User: How can a small binder grip a mostly helical surface where greasy side chains sit among both acidic and basic ones? The target is the bacterial transcriptional regulator CtsR.

Target sequence: MQNRNISDIIEQYLKSILKESPSIEIKRSEIAQQFDCVPSQINYVIKTRFTVQNGYLVESKRGGGGYIRIEKVDLVDDAEYLNELIEYTGESITETDAFKVVQALYENHFLNRREANLILSTFNRNVLAFSDHEIEDIVRARILKSVINRLKCAD

Starting 76-residue minibinder: SRSPEVEELIAKLKELIRLAKEKGENADVAELALDYLTSLEDLQDAEMVRDIIVFSFDKIDVEKYPDMREIMESIQ

Modelled complex:
């Protein structure tokens, strides 16, 4: 007999709604009440199960209401998925967030482990070494987007 | 060179990877993180190291393993 924890149940519920609509807006307190759990469990599920690596964009509004917006990225089109990663990268990106993008590329088999390590080595802080960290983040974003655009090219 | 705090975090990452493999979990992304962090010539930014470790376990439900949960809590 297969046992499911509450996190799996919440994940499956939210994913079922996202199959019918490309985005949803939810209130954590309402979902927590629906599944008889604490709101921190909802935060955990969102943080761990609805990641950009899994094809989701999540936004939460500062200042209370408790609303979270989840948008599904369609993973059946490689170019479309790669475009979403380019959009996530933006005009500047921190070293930590760049690691997340490379992780997503690795997990989705656009890169092997050697390629992921080589790419990471090109834009770490020790290599870029600008005194102005904003310039460092802009250059990192440009390098990463160049790699992703190359991955869109058919071989 | 690495600060003592970064050294401790890397040691915790190694233990998390060992535990994940022992439990049959896929530690490939965590190993990517370990490779990256240990390849850096100079690593003093403990906050960056913490964030990378946490993200590298995003597909493993560490909460269901008390030993892994305890280590992850000590990192955050």
């Amino acid at each position: 007999m297969q046992n499911r924890n509450i996190s799996d149940i919440i994940e499956q519920y939210l994913k079922s709604i996202l199959k019918e609509s490309p985005s949803i807006e939810i209130k954590r307190s309402e979902i927590a009440q629906q599944f008889d759990c604490v709101p921190s469990q909802i935060n955990y599920v969102i943080k761990t199960r609805f990641t950009v690596q899994n094809g989701y964009l999540v936004e939460s509004k500062r200042g209370g209401g408790g609303y979270i917006r989840i948008e599904k990225v369609d993973l059946v089109d490689d170019a479309e998925y790669l475009n979403e990663l380019i959009e996530y990268t933006g005009e500047s990106i921190t070293e930590t967030d760049a690691f997340k993008v490379v992780q997503a590329l690795y997990e989705n088999h656009f890169l092997n482990r050697r390629e992921a390590n080589l790419i990471l080595s090109t834009f770490n802080r020790n290599v870029l070494a600008f005194s102005d960290h904003e310039i460092e983040d802009i250059v990192r974003a440009r390098i990463l987007k160049s790699v992703i655009n190359r991955l869109k090219c058919a071989d | 060179s690495r600060s003592p705090e970064v050294e401790e975090l890397i040691a915790k990452l190694k233990e998390l990877i060992r535990l994940a493999k022992e439990k049959g979990e896929n530690a490939d992304v965590a190993e990517l993180a370990l490779d990256y962090l240990t390849s850096l010539e100079d690593l003093q930014d403990a906050e960056m190291v913490r964030d990378i470790i946490v993200f590298s376990f995003d597909k493993i439900d560490v909460e269901k393993y008390p030993d892994m949960r305890e280590i992850m809590e000590s990192i955050q």

Model: It has to match both shape and charge, here mainly with its second and third helices. All structures and outcomes are model predictions, so experiments might show something different.

User: Swaps are always in the binder, and the partners they touch are in the target. Loop residue K59 hydrogen-bonds to N54 and lies against E107. What does K59D do?

Model: The candidate is predicted to bind more weakly, so the starting design stays. The pose shifts, the N54 bond goes, and D59 sits near E107, where the two acids probably repel.

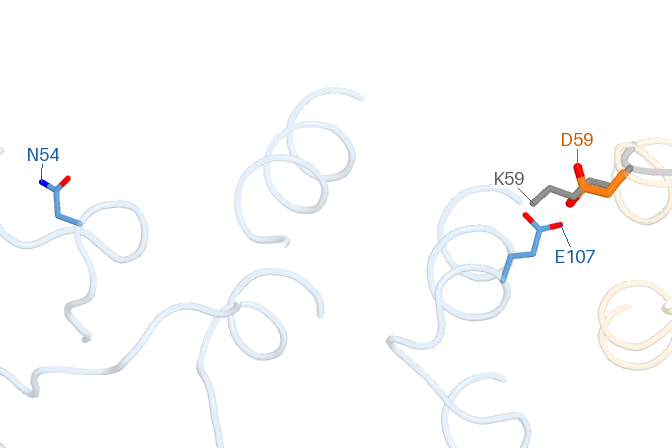
K59D beside target N54 and E107, with the old side chain gray, the new one orange and target residues blue. Here and below, any dashes link polar atoms that lie close in one sampled model; the text counts only contacts that most of the models share.

User: What about E31K with D58K? E31, in helix 2, forms a salt bridge with R113. Loop residue D58 hydrogen-bonds to Q53 and Q103, close to E107.

Model: Predicted binding is about unchanged, and neither swap is kept. K31 faces the positive R113, while K58 trades its hydrogen bonds for a salt bridge with E107. Loss and gain may cancel.

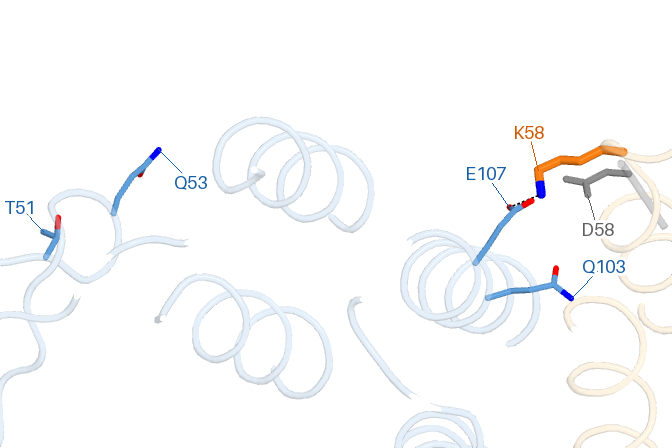
D58K with target T51, Q53, Q103 and E107.

User: S56, in helix 3, only grazes Q103. How does S56D fare?

Model: It is computed to be unfavorable and is dropped. D56 hydrogen-bonds to Q103, but binder L32 loses F99 and binder Y36 loses its bond to E95. The new bond may not repay those losses.

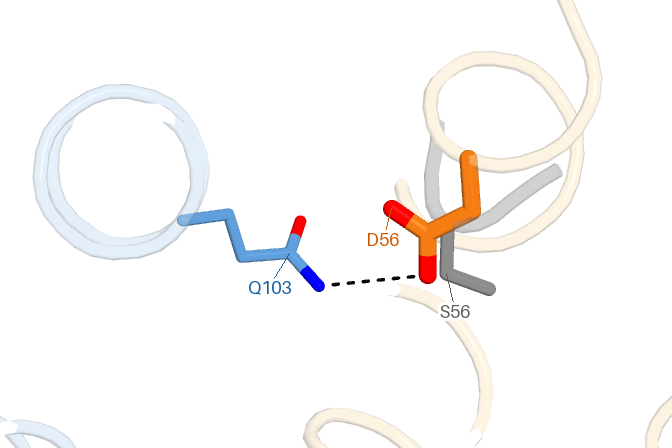
S56D next to target Q103.

User: A33, in helix 2, rests against F99. And A33I?

Model: That gives a poorer predicted binder. I33 makes no lasting target contact, and binder L32 also loses F99. The branched side chain is probably too bulky for a spot that fits alanine.

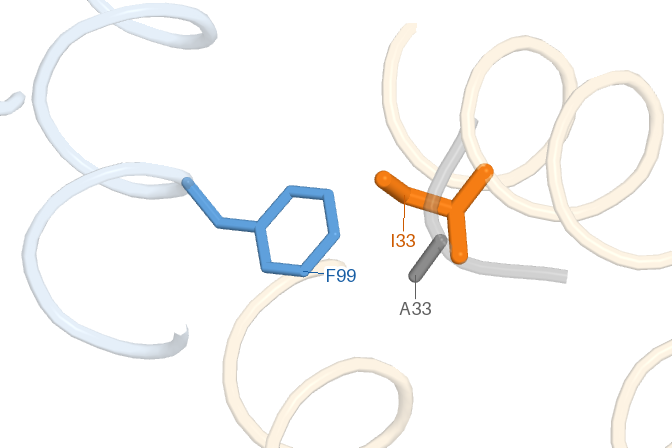
A33I next to target F99.

User: V29, in the same helix, touches Q103, Y106 and E107. What happens with V29K?

Model: This candidate is predicted to bind more tightly and becomes the best design so far. K29 still lies along Q103 and E107, adding a backbone hydrogen bond to the former and a salt bridge to the latter. Lysine likely suits this spot because its carbon chain preserves packing while its tip meets an acid.

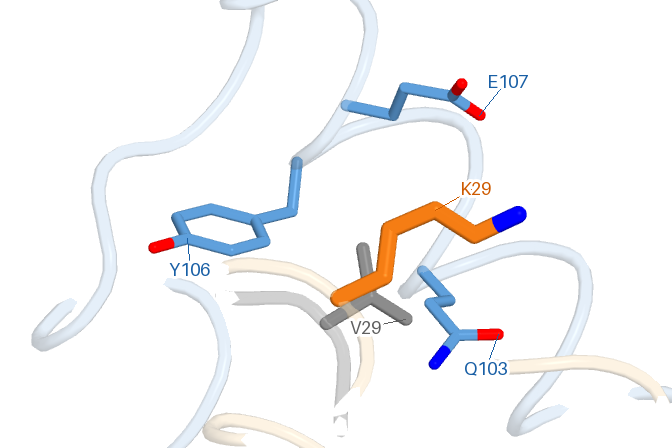
V29K with target Q103, Y106 and E107.

User: On that design, what about A33E with Y36E? A33 touches F99, while Y36, also in helix 2, hydrogen-bonds to E95 and contacts F99, L120 and N124.

Model: The pair is computed to be strongly unfavorable, and no reliable binding arrangement emerges. Placing acids against a greasy patch is a plausible cause, though this candidate cannot separate the two swaps.

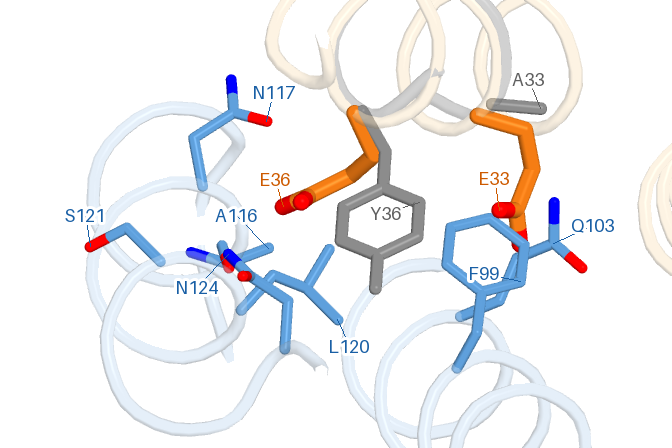
Y36E and A33E laid onto the earlier pose, with target F99, Q103, A116, N117, L120, S121 and N124.

User: L32, in helix 2, nestles among Q103, Y106, A116 and L120. What does L32Y give?

Model: A far poorer predicted binder, with no trustworthy pose. Presumably the hollow that holds leucine cannot take a larger, rigid ring with a polar tip.

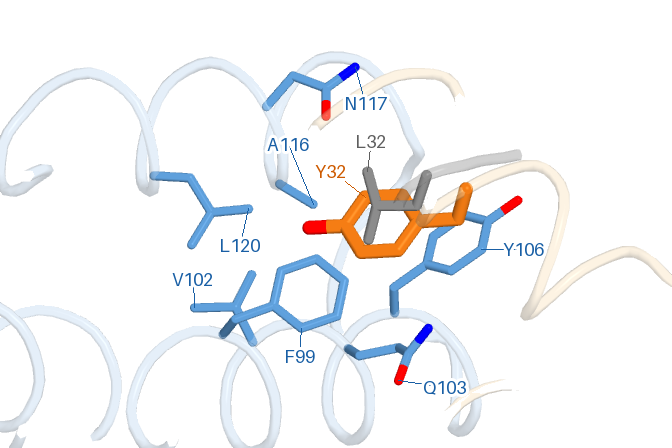
L32Y among target F99, V102, Q103, Y106, A116, N117 and L120.

User: How about Y36D, at the tyrosine that touches E95, F99, L120 and N124?

Model: It is predicted to bind much more weakly, and its placement is uncertain. Aspartate probably leaves F99 and L120 uncovered while bringing negative charge toward E95.

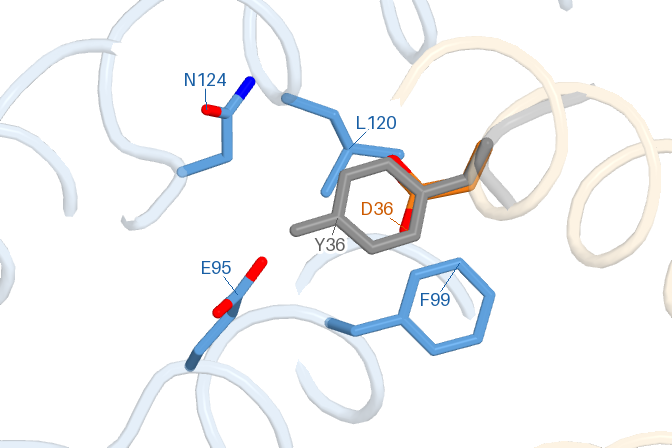
Y36D laid onto the earlier pose, with target E95, F99, L120 and N124.

User: D28, in helix 2, touches Y106. D51, in helix 3, touches T96 and pairs with K100. What of D28M with D51E?

Model: Together they are computed to be favorable, giving a new best design so far. M28 reaches both Y106 and H109, and E51 lies along K100 and keeps the salt bridge, although it nears the acidic D97. Binder L32 regains F99, while binder K29 loses its salt bridge. Wider packing may explain the gain, but neither swap can be credited alone.

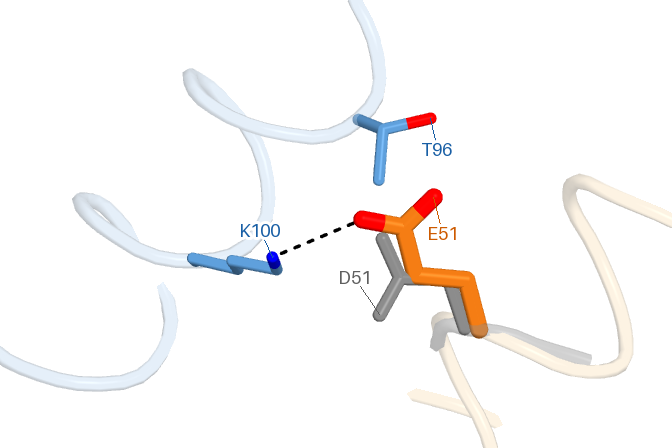
D51E with target T96 and K100.

User: In this design, Y36 still contacts E95, F99, L120 and N124. What does Y36E do by itself?

Model: Predicted binding is far weaker, with no dependable pose. Glutamate's extra length over aspartate apparently cannot replace the ring, and the charge is just as ill suited.

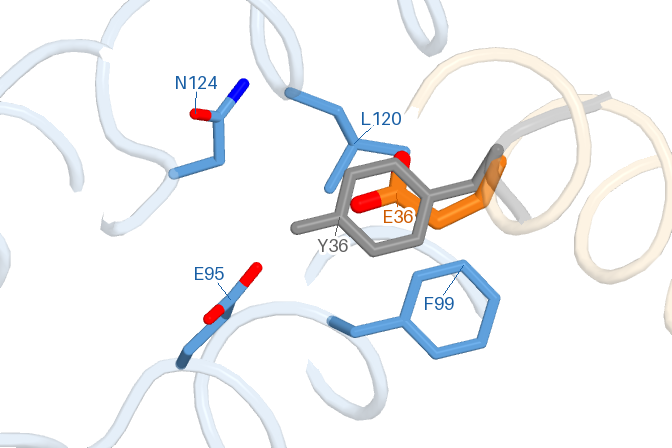
Y36E laid onto the earlier pose, with target E95, F99, L120 and N124.

User: Loop residue D42 now just brushes N126. And D42Q?

Model: The swap is computed to be roughly neutral and is not kept. Q42 makes a backbone hydrogen bond to N126, as aspartate does in the starting design, so the side chain may matter little.

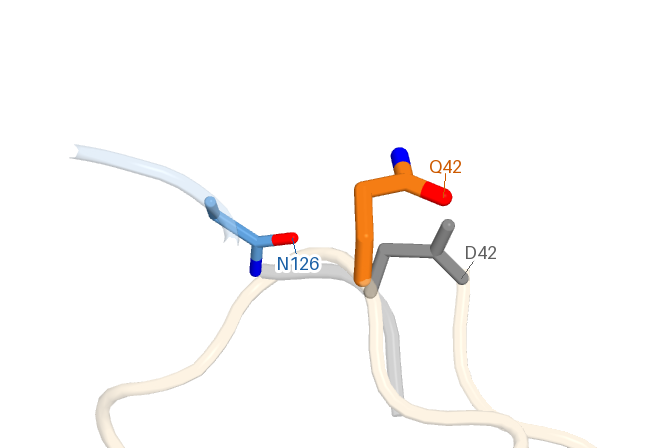
D42Q next to target N126.

User: What about E31Q with Y36T? E31 pairs with R113, and Y36 spans E95, F99, L120 and N124.

Model: This is a much poorer predicted binder. Q31 hardly reaches R113. T36 still touches F99 and L120 and hydrogen-bonds to N117, but loses E95 and N124, and binder D35 loses N117. The missing ring is a likely cause, though the lost salt bridge may contribute.

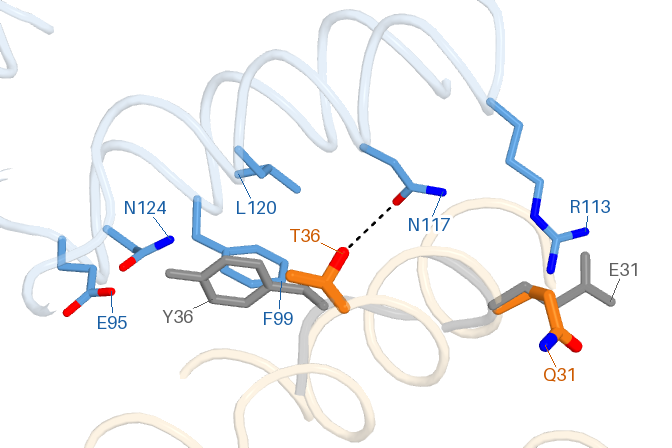
Y36T and E31Q with target E95, F99, R113, N117, L120 and N124.

User: Loop residue L40 leans on N124, and E51 touches T96 and pairs with K100. How do L40Q and E51D fare together?

Model: They make little difference to predicted binding and are left out. Both new residues only skim the target, and the K100 salt bridge goes, while binder D42 and M48 regain contacts with N126 and E95. Those may compensate, or the lost contacts may be minor.

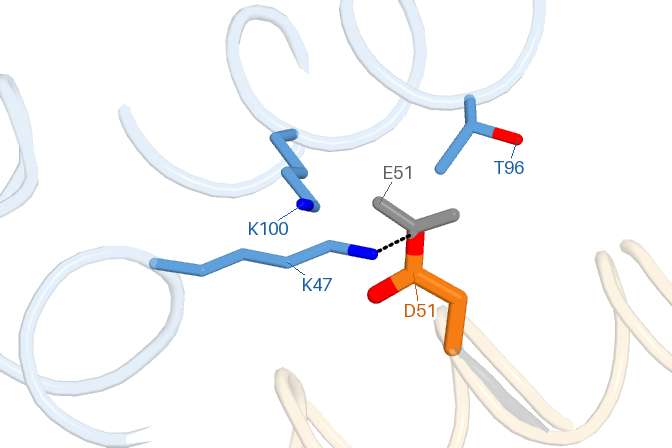
E51D with target K47, T96 and K100, the old binder laid onto the new pose.

User: What about E31D with Y36W, again changing the partner of R113 and the ring against E95, F99, L120 and N124?

Model: The candidate is predicted to bind more tightly and takes over as the best design so far. D31 keeps the salt bridge and sits snugly against R113. W36 covers E95, F99 and L120, and hydrogen-bonds to N124 instead of E95. Binder M48 and I52 gain contact with T96. A broader ring plausibly fills the patch better, but the two swaps are not separated.

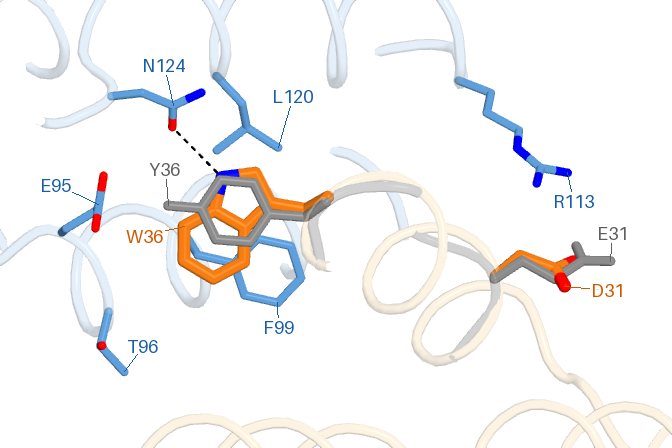
Y36W and E31D with target E95, T96, F99, R113, L120 and N124, the old binder laid onto the new pose.

User: E51 now pairs with K100 and sits near D97. What does E51Y do?

Model: It is about as good a predicted binder, so E51 stays. Y51 touches T96 and K100 and hydrogen-bonds to the latter. That, with relief from repulsion by D97, may offset the lost salt bridge.

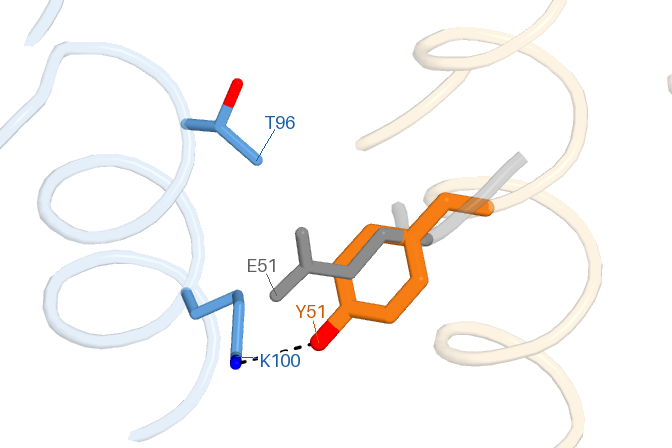
E51Y with target T96 and K100.

User: And K29E with E51N? K29 lies along Q103 and E107, with a backbone bond to Q103, and E51 pairs with K100.

Model: The combination is computed to be highly unfavorable. E29 keeps those contacts but puts an acid beside E107, and N51 holds K100 only by a hydrogen bond. Since position 51 tolerates tyrosine, repulsion at 29 is the likelier cause, though it is not tested alone.

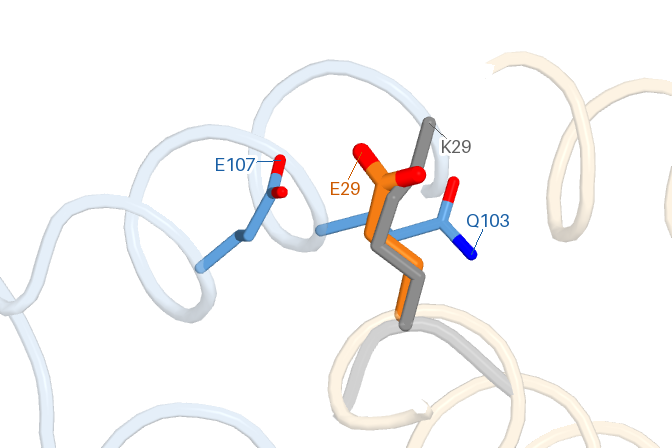
K29E with target Q103 and E107.

User: Which design is best overall?

Model: The one carrying D28M, V29K, E31D, Y36W and D51E. It is predicted to bind far more tightly than the starting design, with a confidently modelled interface.

Its sequence: SRSPEVEELIAKLKELIRLAKEKGENAMKADLALDWLTSLEDLQDAEMVREIIVFSFDKIDVEKYPDMREIMESIQ

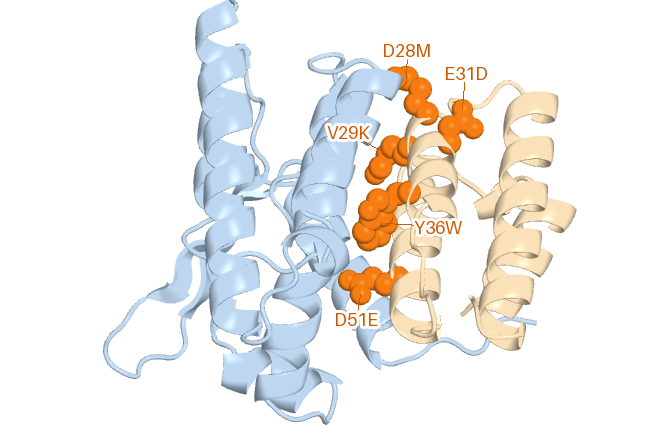
The final complex, with the target pale blue, the binder pale orange and the changed side chains as orange spheres.

User: So what does this target want from a binder?

Model: The predictions favor a closely fitted hydrophobic core on binder helix 2: leucine at 32, a small alanine at 33 and a large aromatic at 36, together covering target F99, Y106 and L120. Binder I52 and F55 extend that surface from helix 3, though neither is varied.

Around the core, they favor lysines at binder positions 29 and 59, facing target E107. Methionine at 28 and acids at 31 and 35, facing target R113, belong to the best design, but their separate contributions are unresolved. Positions 42 and 51, and perhaps 40, appear more forgiving.

The changes to avoid are extra bulk at 32 or 33, a small or acidic residue at 36, aspartate at 56, and acids at 59 and probably 29, where they confront target E107.